# Substitutions in a 74-residue minibinder against an RNA 2',3'-cyclic phosphodiesterase

The target was an RNA 2',3'-cyclic phosphodiesterase from Planococcaceae, a member of the 2H phosphoesterase family, which is named for its two conserved histidine motifs. The sequence used may be one domain of the protein.

Target sequence: MKRHYFIGIPIPAQVEEIADKFKKEYSLRRYYKVLTYRDDLHVTLLYLGAVEAQQLPFVKNQLAEIAKKTTSFSLSINGLSYFGSKSDPRVIYLAIDENLSLTHLQQKINASIPSLLGIPKTDRFVPHITIAKKRKTQENLDIEKQTITPIEVSVPSFSLFTIYPEKLPKYEAIATFSCLTL

The site combined three kinds of surface. Strand residues T44 to A50, with F83 and V91, offered backbone and nonpolar groups. The loop from G118 to R124 contained I119 and P120, followed by the charged residues K121, D123 and R124. Basic residues R90, K133 and K134 lay towards the other side.

The binder was a minibinder, which met this site with its N-terminal segment, its first helix and a long acidic loop.

Starting design: MKPLEELTFFNLIQLLANTLAKPQFQGVEFSEEDKKIIEIVKERRGETDFDDDELSDEIKEKLINFYKELKKRQ

No binding was measured: the structures and the effects on affinity alike are a model's predictions. Each mutant was built from the best design so far and replaced it only if it ranked better.

## 1. E6D and R44Q

The first mutant shortened an acid in the N-terminal loop, E6D, and removed a charge in the long loop, R44Q. Binder E6 had only grazed target K2, while R44 lay against target R90 despite their like charges. The mutant ranked worse, so the starting design remained the best so far. D6 had no steady contact, and Q44 only brushed R90. Glutamine removed the repulsion, but probably also gave up much of the contact.

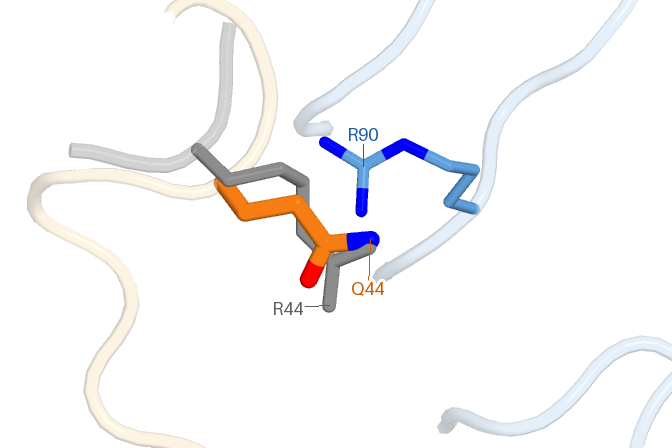
Close-up of R44Q beside target residue R90, with the old side chain in gray, the new one in orange and the target in blue. Here and below, any dashes link polar atoms that lie close in one sampled model; the discussion ignores those that don't recur across predictions.

## 2. R44F and D52F

Two loop residues became phenylalanine. R44 again started against R90, its like-charged neighbor, and D52 lay at the edge of K134 and K170. The predicted effect was negative, and the best design so far was unchanged. F44 still lay against R90, where binder E43 also gained contact, while F52 touched nothing steadily. These contacts do not explain the loss.

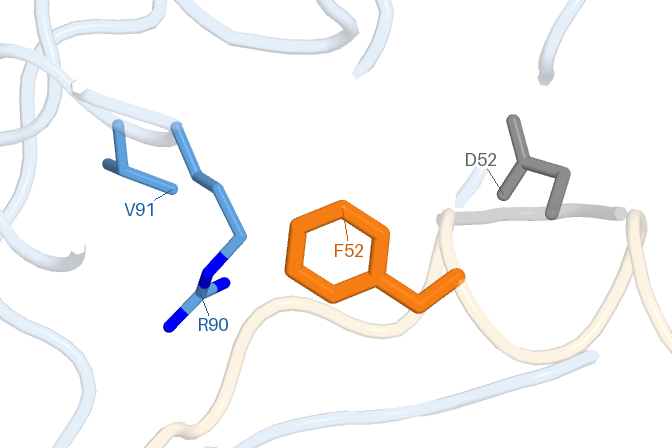
Close-up of D52F, with the old binder laid onto the new pose and target residues R90 and V91 drawn.

## 3. E43A and R45N

Both substitutions removed charge from the long loop. E43 had formed a salt bridge with R90; R45 had formed one with D123, while also lying against R124 and bonding to it through its backbone. A loss was predicted, and the mutant was set aside. A43 kept only a backbone hydrogen bond to R90. N45 held D123 by a hydrogen bond and kept its R124 contacts. The likely cost was the loss of two charge pairs.

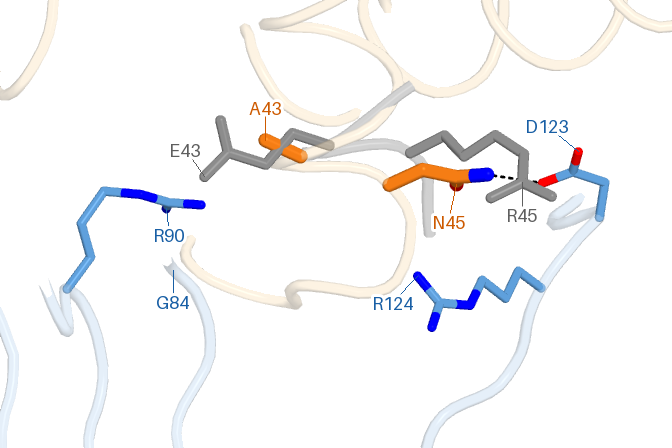
Close-up of R45N and E43A, with target residues G84, R90, D123 and R124 drawn.

## 4. N11W, R45W and D52W

This mutant introduced three tryptophans. N11, on the first helix, had rested on I119 and P120; R45 had paired with D123 beside R124; D52 had only skimmed K134 and K170. Affinity was expected to fall sharply, and the earlier design was retained. W11 reached Y47 as well as I119 and P120, and W45 lay on F83 and R124, but W52 found no steady partner. The binder also shifted, and K2 lost its hydrogen bond to the backbone of A50. The bulk of the new side chains may have forced that shift.

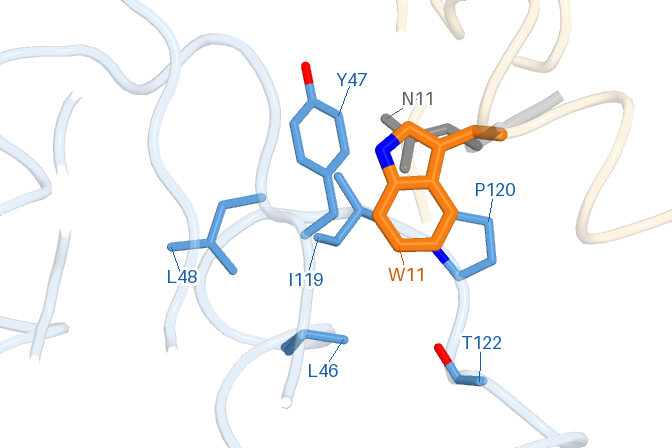
Close-up of N11W, with target residues L46, Y47, L48, I119, P120 and T122 drawn.

## 5. L15P and F50T

L15P altered the first helix at a leucine that rested on P120. F50T replaced a loop phenylalanine that lay against Y47. The mutant ranked far worse and was not carried forward. The model gave no placement dependable enough for its contacts to be read. Proline fits poorly inside a helix, which may be part of the reason, though the two substitutions were not separated.

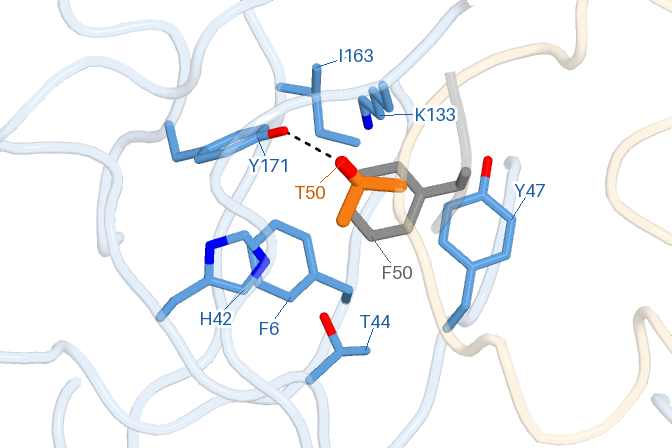
Close-up of F50T, with target residues F6, H42, T44, Y47, K133, I163 and Y171 drawn.

## 6. E43R, R44A and F50L

Three neighboring loop positions changed together. E43 had formed a salt bridge with R90, R44 had lain against the same arginine, and F50 had covered Y47. This combination was expected to reduce affinity, leaving the best design so far in place. None of the three new residues made steady contact, and T8 also lost its place on Y47. At position 43, an arginine would be expected to repel R90 rather than pair with it.

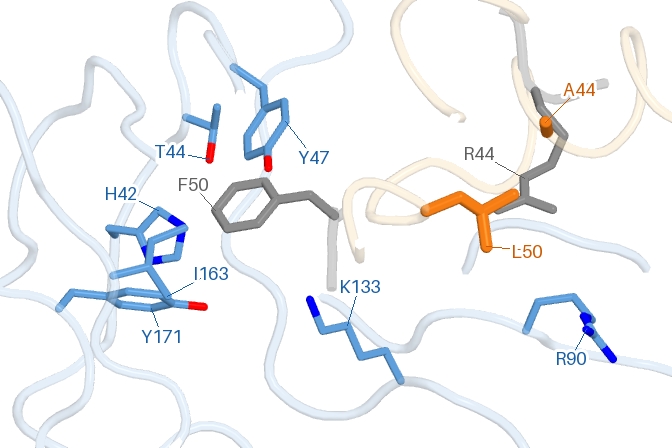
Close-up of F50L and R44A, with target residues H42, T44, Y47, R90, K133, I163 and Y171 drawn.

## 7. L15N, E43D and D49E

L15 had contributed a nonpolar contact with P120, and E43 a salt bridge with R90. D49 had touched V91 and H128 and formed hydrogen bonds to H128 and T130. The mutant ranked worse, and the starting design was still the one to beat. N15 stayed on P120, and D43 kept the salt bridge while adding a backbone hydrogen bond to R90. E49 instead paired with K133. The longer acid probably reached past the pocket that aspartate had filled.

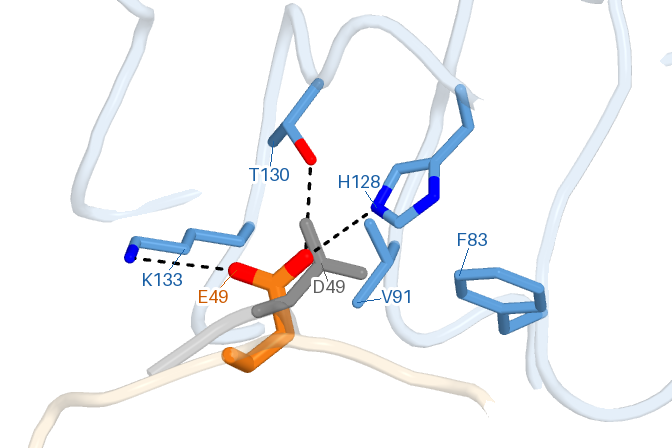
Close-up of D49E, with target residues F83, V91, H128, T130 and K133 drawn.

## 8. N11Q and E43D

Both substitutions changed side-chain length by one carbon while keeping its chemical character. N11 had rested on I119 and P120, and E43 had formed a salt bridge with R90. A gain was predicted, and this mutant became the best design so far. Q11 kept its two contacts and added a hydrogen bond to the backbone of L48; D43 kept its salt bridge. Glutamine's extra reach is a plausible reason, although E43D was not tested alone.

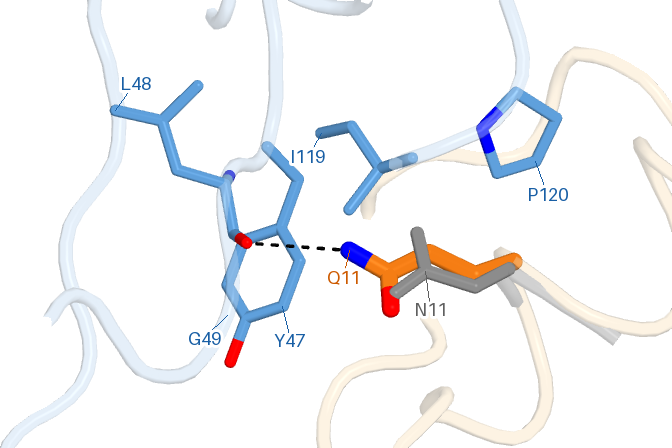
Close-up of N11Q, with target residues Y47, L48, G49, I119 and P120 drawn.

## 9. Q11N, G46N and D52E

Q11N restored the original asparagine in place of the residue bonded to L48. G46 had only skimmed R124, and D52 now lay against K134. The predicted effect was negative, so the design with Q11 was kept. N11 held I119 and P120 but lost the L48 bond; N46 reached F83 and V126, and E52 had no steady partner. Losing the L48 bond may have mattered, but the other changes prevent a firm assignment.

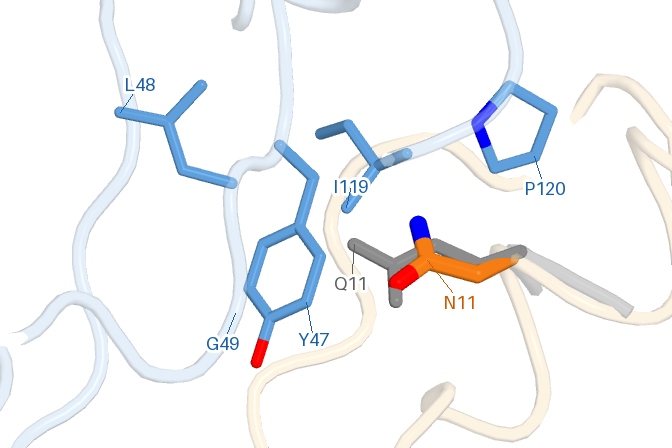
Close-up of Q11N, with target residues Y47, L48, G49, I119 and P120 drawn.

## 10. L7S and R45I

L7 had lightly touched G118, I119 and P120. R45 had formed its salt bridge with D123, lain against R124 and bonded to it through the backbone. A large loss was predicted, and the best design so far stood. S7 made no steady contact. I45 lay against D123 and R124, but an uncharged side chain could not replace the salt bridge, which is a likely contributor to the loss.

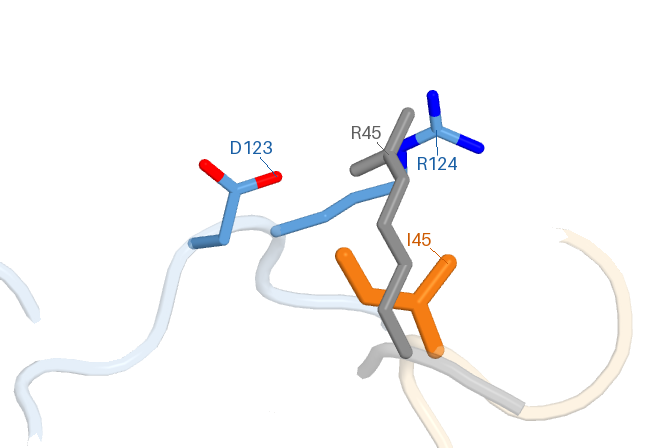
Close-up of R45I, with target residues D123 and R124 drawn.

## 11. Q14V, A17N and N18M

All three substitutions lay on the first helix. Q14 had touched P120, K121 and T122 and formed a hydrogen bond to D123; A17 had grazed D123; N18 had bonded to the backbone of K121. The mutant ranked about level with its parent, which was retained. V14 still covered P120 and T122, N17 changed little, and M18 only brushed K121 and D123. The nonpolar contact kept by V14 may have offset the lost hydrogen bonds.

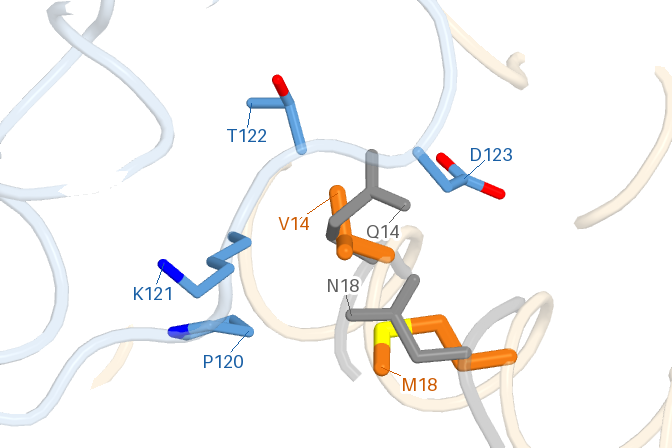
Close-up of Q14V and N18M, with target residues P120, K121, T122 and D123 drawn.

## 12. R44S and D49N

R44 still lay against like-charged R90. D49 touched V91 and T130 and formed hydrogen bonds to H128 and T130. This mutant was expected to have reduced affinity and was not adopted. S44 barely met R90, N49 only skimmed K134, and D43 lost its salt bridge with R90. The loss of charged and polar contacts in this loop is the likeliest reason.

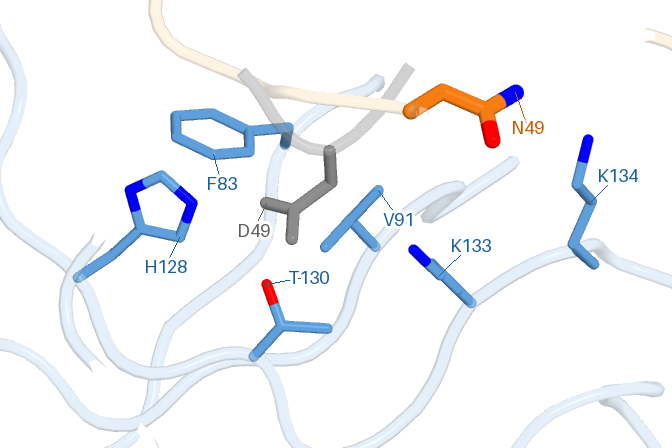
Close-up of D49N, with target residues F83, V91, H128, T130, K133 and K134 drawn.

## 13. K2H and A17S

K2 had formed a hydrogen bond to the backbone of A50, shared a backbone-to-backbone bond with G118 and lain on I119. A17 had only grazed D123. The mutant ranked worse, leaving the best design so far unchanged. H2 bonded to the backbone of L117 instead of A50 but kept its other contacts, while S17 gained a hydrogen bond to D123. Histidine's shorter reach may have cost the A50 contact.

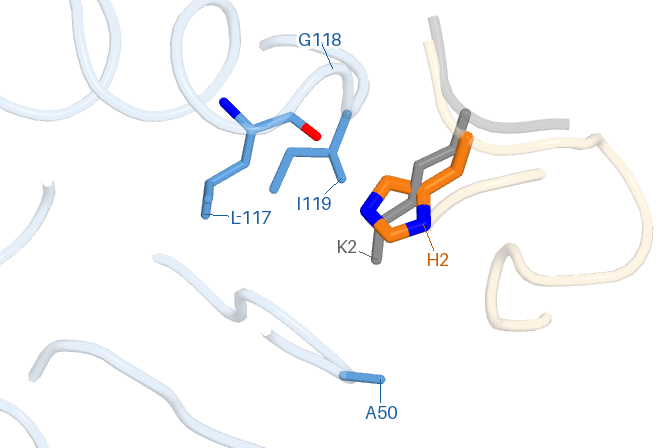
Close-up of K2H, with target residues A50, L117, G118 and I119 drawn.

## 14. F9A, R44D and T48G

F9 had no steady target contact, R44 lay against R90, and T48 rested on T44. The predicted effect was positive, and the mutant became the best design so far. A9 remained without a partner and G48 only brushed Y47. D44 lay on F83, formed a hydrogen bond to the backbone of G84 and bonded to R90 through its own backbone. Replacing a positive charge with a negative one beside R90 probably helped, though the three substitutions were not separated.

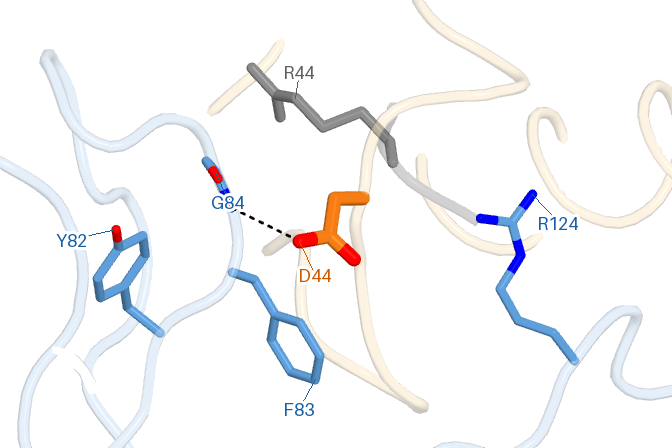
Close-up of R44D, with the old binder laid onto the new pose and target residues Y82, F83, G84 and R124 drawn.

## 15. K2Q, E6S and E47A

K2 bonded to the backbone of A50 and lay on I119, and E6 grazed the target's own K2. E47 touched T44 and L46 and formed hydrogen bonds to T122 and the backbone of Y47. Affinity was expected to drop steeply, so the previous design stayed. Q2 bonded to the backbone of L117, S6 had no steady contact, and A47 only skimmed F83 and R124. Alanine's side chain cannot form hydrogen bonds, a likely part of the loss.

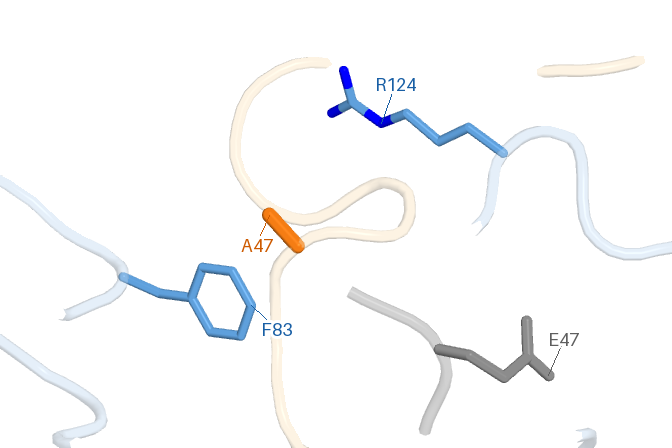
Close-up of E47A, with the old binder laid onto the new pose and target residues F83 and R124 drawn.

## 16. K2W and E47S

The same two anchors, K2 on A50, G118 and I119 and E47 on T44, L46, Y47 and T122, were replaced by tryptophan and serine. The mutant ranked far worse and was discarded. No trustworthy placement emerged, so new contacts cannot be described. Tryptophan lacks lysine's charge and is much bulkier, which may have disfavored it here.

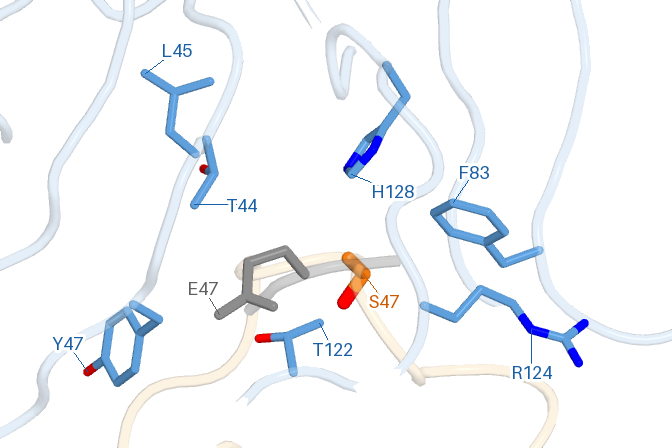
Close-up of E47S, with target residues T44, L45, Y47, F83, T122, R124 and H128 drawn.

## 17. V41W and F50Y

V41, on the second helix, had grazed R124, and F50 now lay against R90. A large loss was predicted, and the best design so far was kept. W41 had no steady contact, while Y50 moved onto Y47. Q14 gained contacts with K121, T122 and D123, but L7, F10 and A17 each lost one. This mixed exchange does not clearly explain so large an effect.

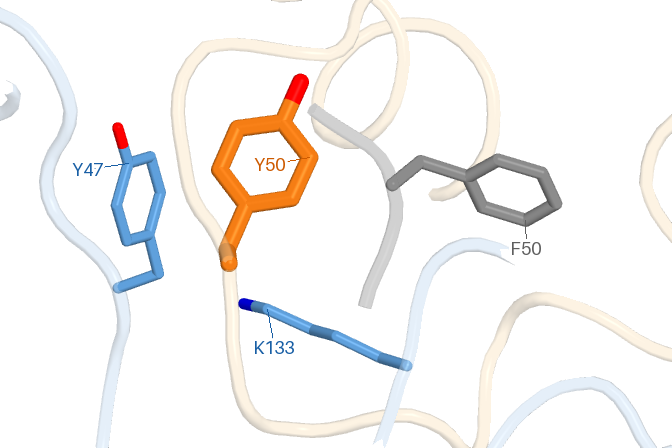
Close-up of F50Y, with the old binder laid onto the new pose and target residues Y47 and K133 drawn.

## 18. M1Y and F50W

M1 had rested on G118, and F50 on R90. The mutant ranked worse and did not replace its parent. Y1 spread over G118, I119 and P120, and W50 stayed on R90; the only listed loss was N18's contact with D123. The contacts therefore give no convincing reason.

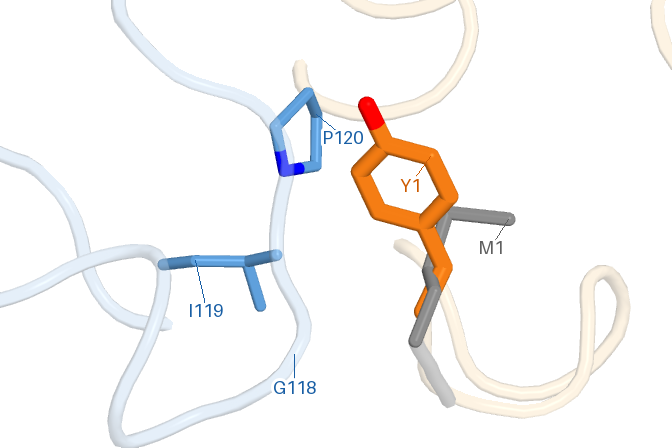
Close-up of M1Y, with target residues G118, I119 and P120 drawn.

## The best design and what the target wants

The best design overall was the mutant from trial 14, which carried N11Q, E43D, F9A, R44D and T48G. It was predicted to bind far better than the starting design, and its modelled interface was confident.

Final sequence: MKPLEELTAFQLIQLLANTLAKPQFQGVEFSEEDKKIIEIVKDDRGEGDFDDDELSDEIKEKLINFYKELKKRQ

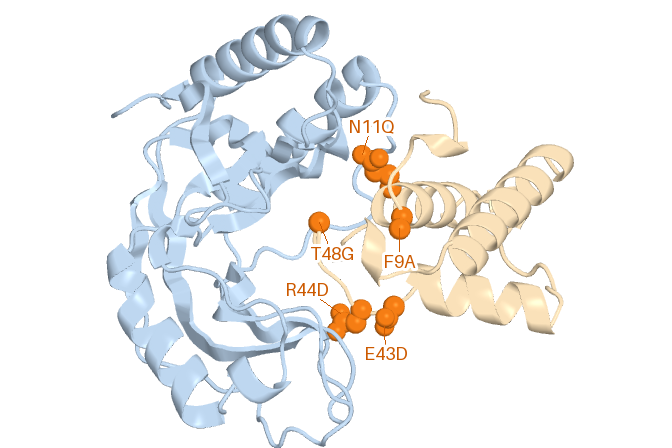
The whole final complex, with the target in pale blue, the binder in pale orange and the side chains that differ from the start as orange spheres.

The predictions favor a binder that meets each part of this site with matching chemistry. At the N-terminus, they favor K2, which bonds to the backbone of A50; histidine, glutamine and tryptophan all fared worse, always alongside other substitutions. On the first helix, Q11 suits I119, P120 and the backbone of L48, whereas tryptophan there accompanied a large predicted loss. L15 is best left as leucine on P120. Positions 14 and 18 seem more tolerant, since losing their polar side chains together left the ranking about level.

The long loop needs charges matched to the target. R45 suits D123, and asparagine, tryptophan and isoleucine were no improvement. At position 44, aspartate appeared in a better-ranked mutant, whereas glutamine, phenylalanine, alanine and serine did not. An acid also suits position 43, where arginine and alanine appeared only in losing combinations. E47, which bonds to T122 and the backbone of Y47, is worth keeping, as is D49, because neither glutamate nor asparagine reproduced its contacts. F50 is also best retained: threonine, leucine, tyrosine and tryptophan all came with predicted losses. The acids at 51, 53 and 54 face K134 in the final model, but were not themselves varied.

What to avoid, on these predictions, is positive charge facing R90, loss of the charge facing D123, and large aromatic residues added where the fit is already close. Most substitutions were made in combination, so these position-by-position lessons remain inferences.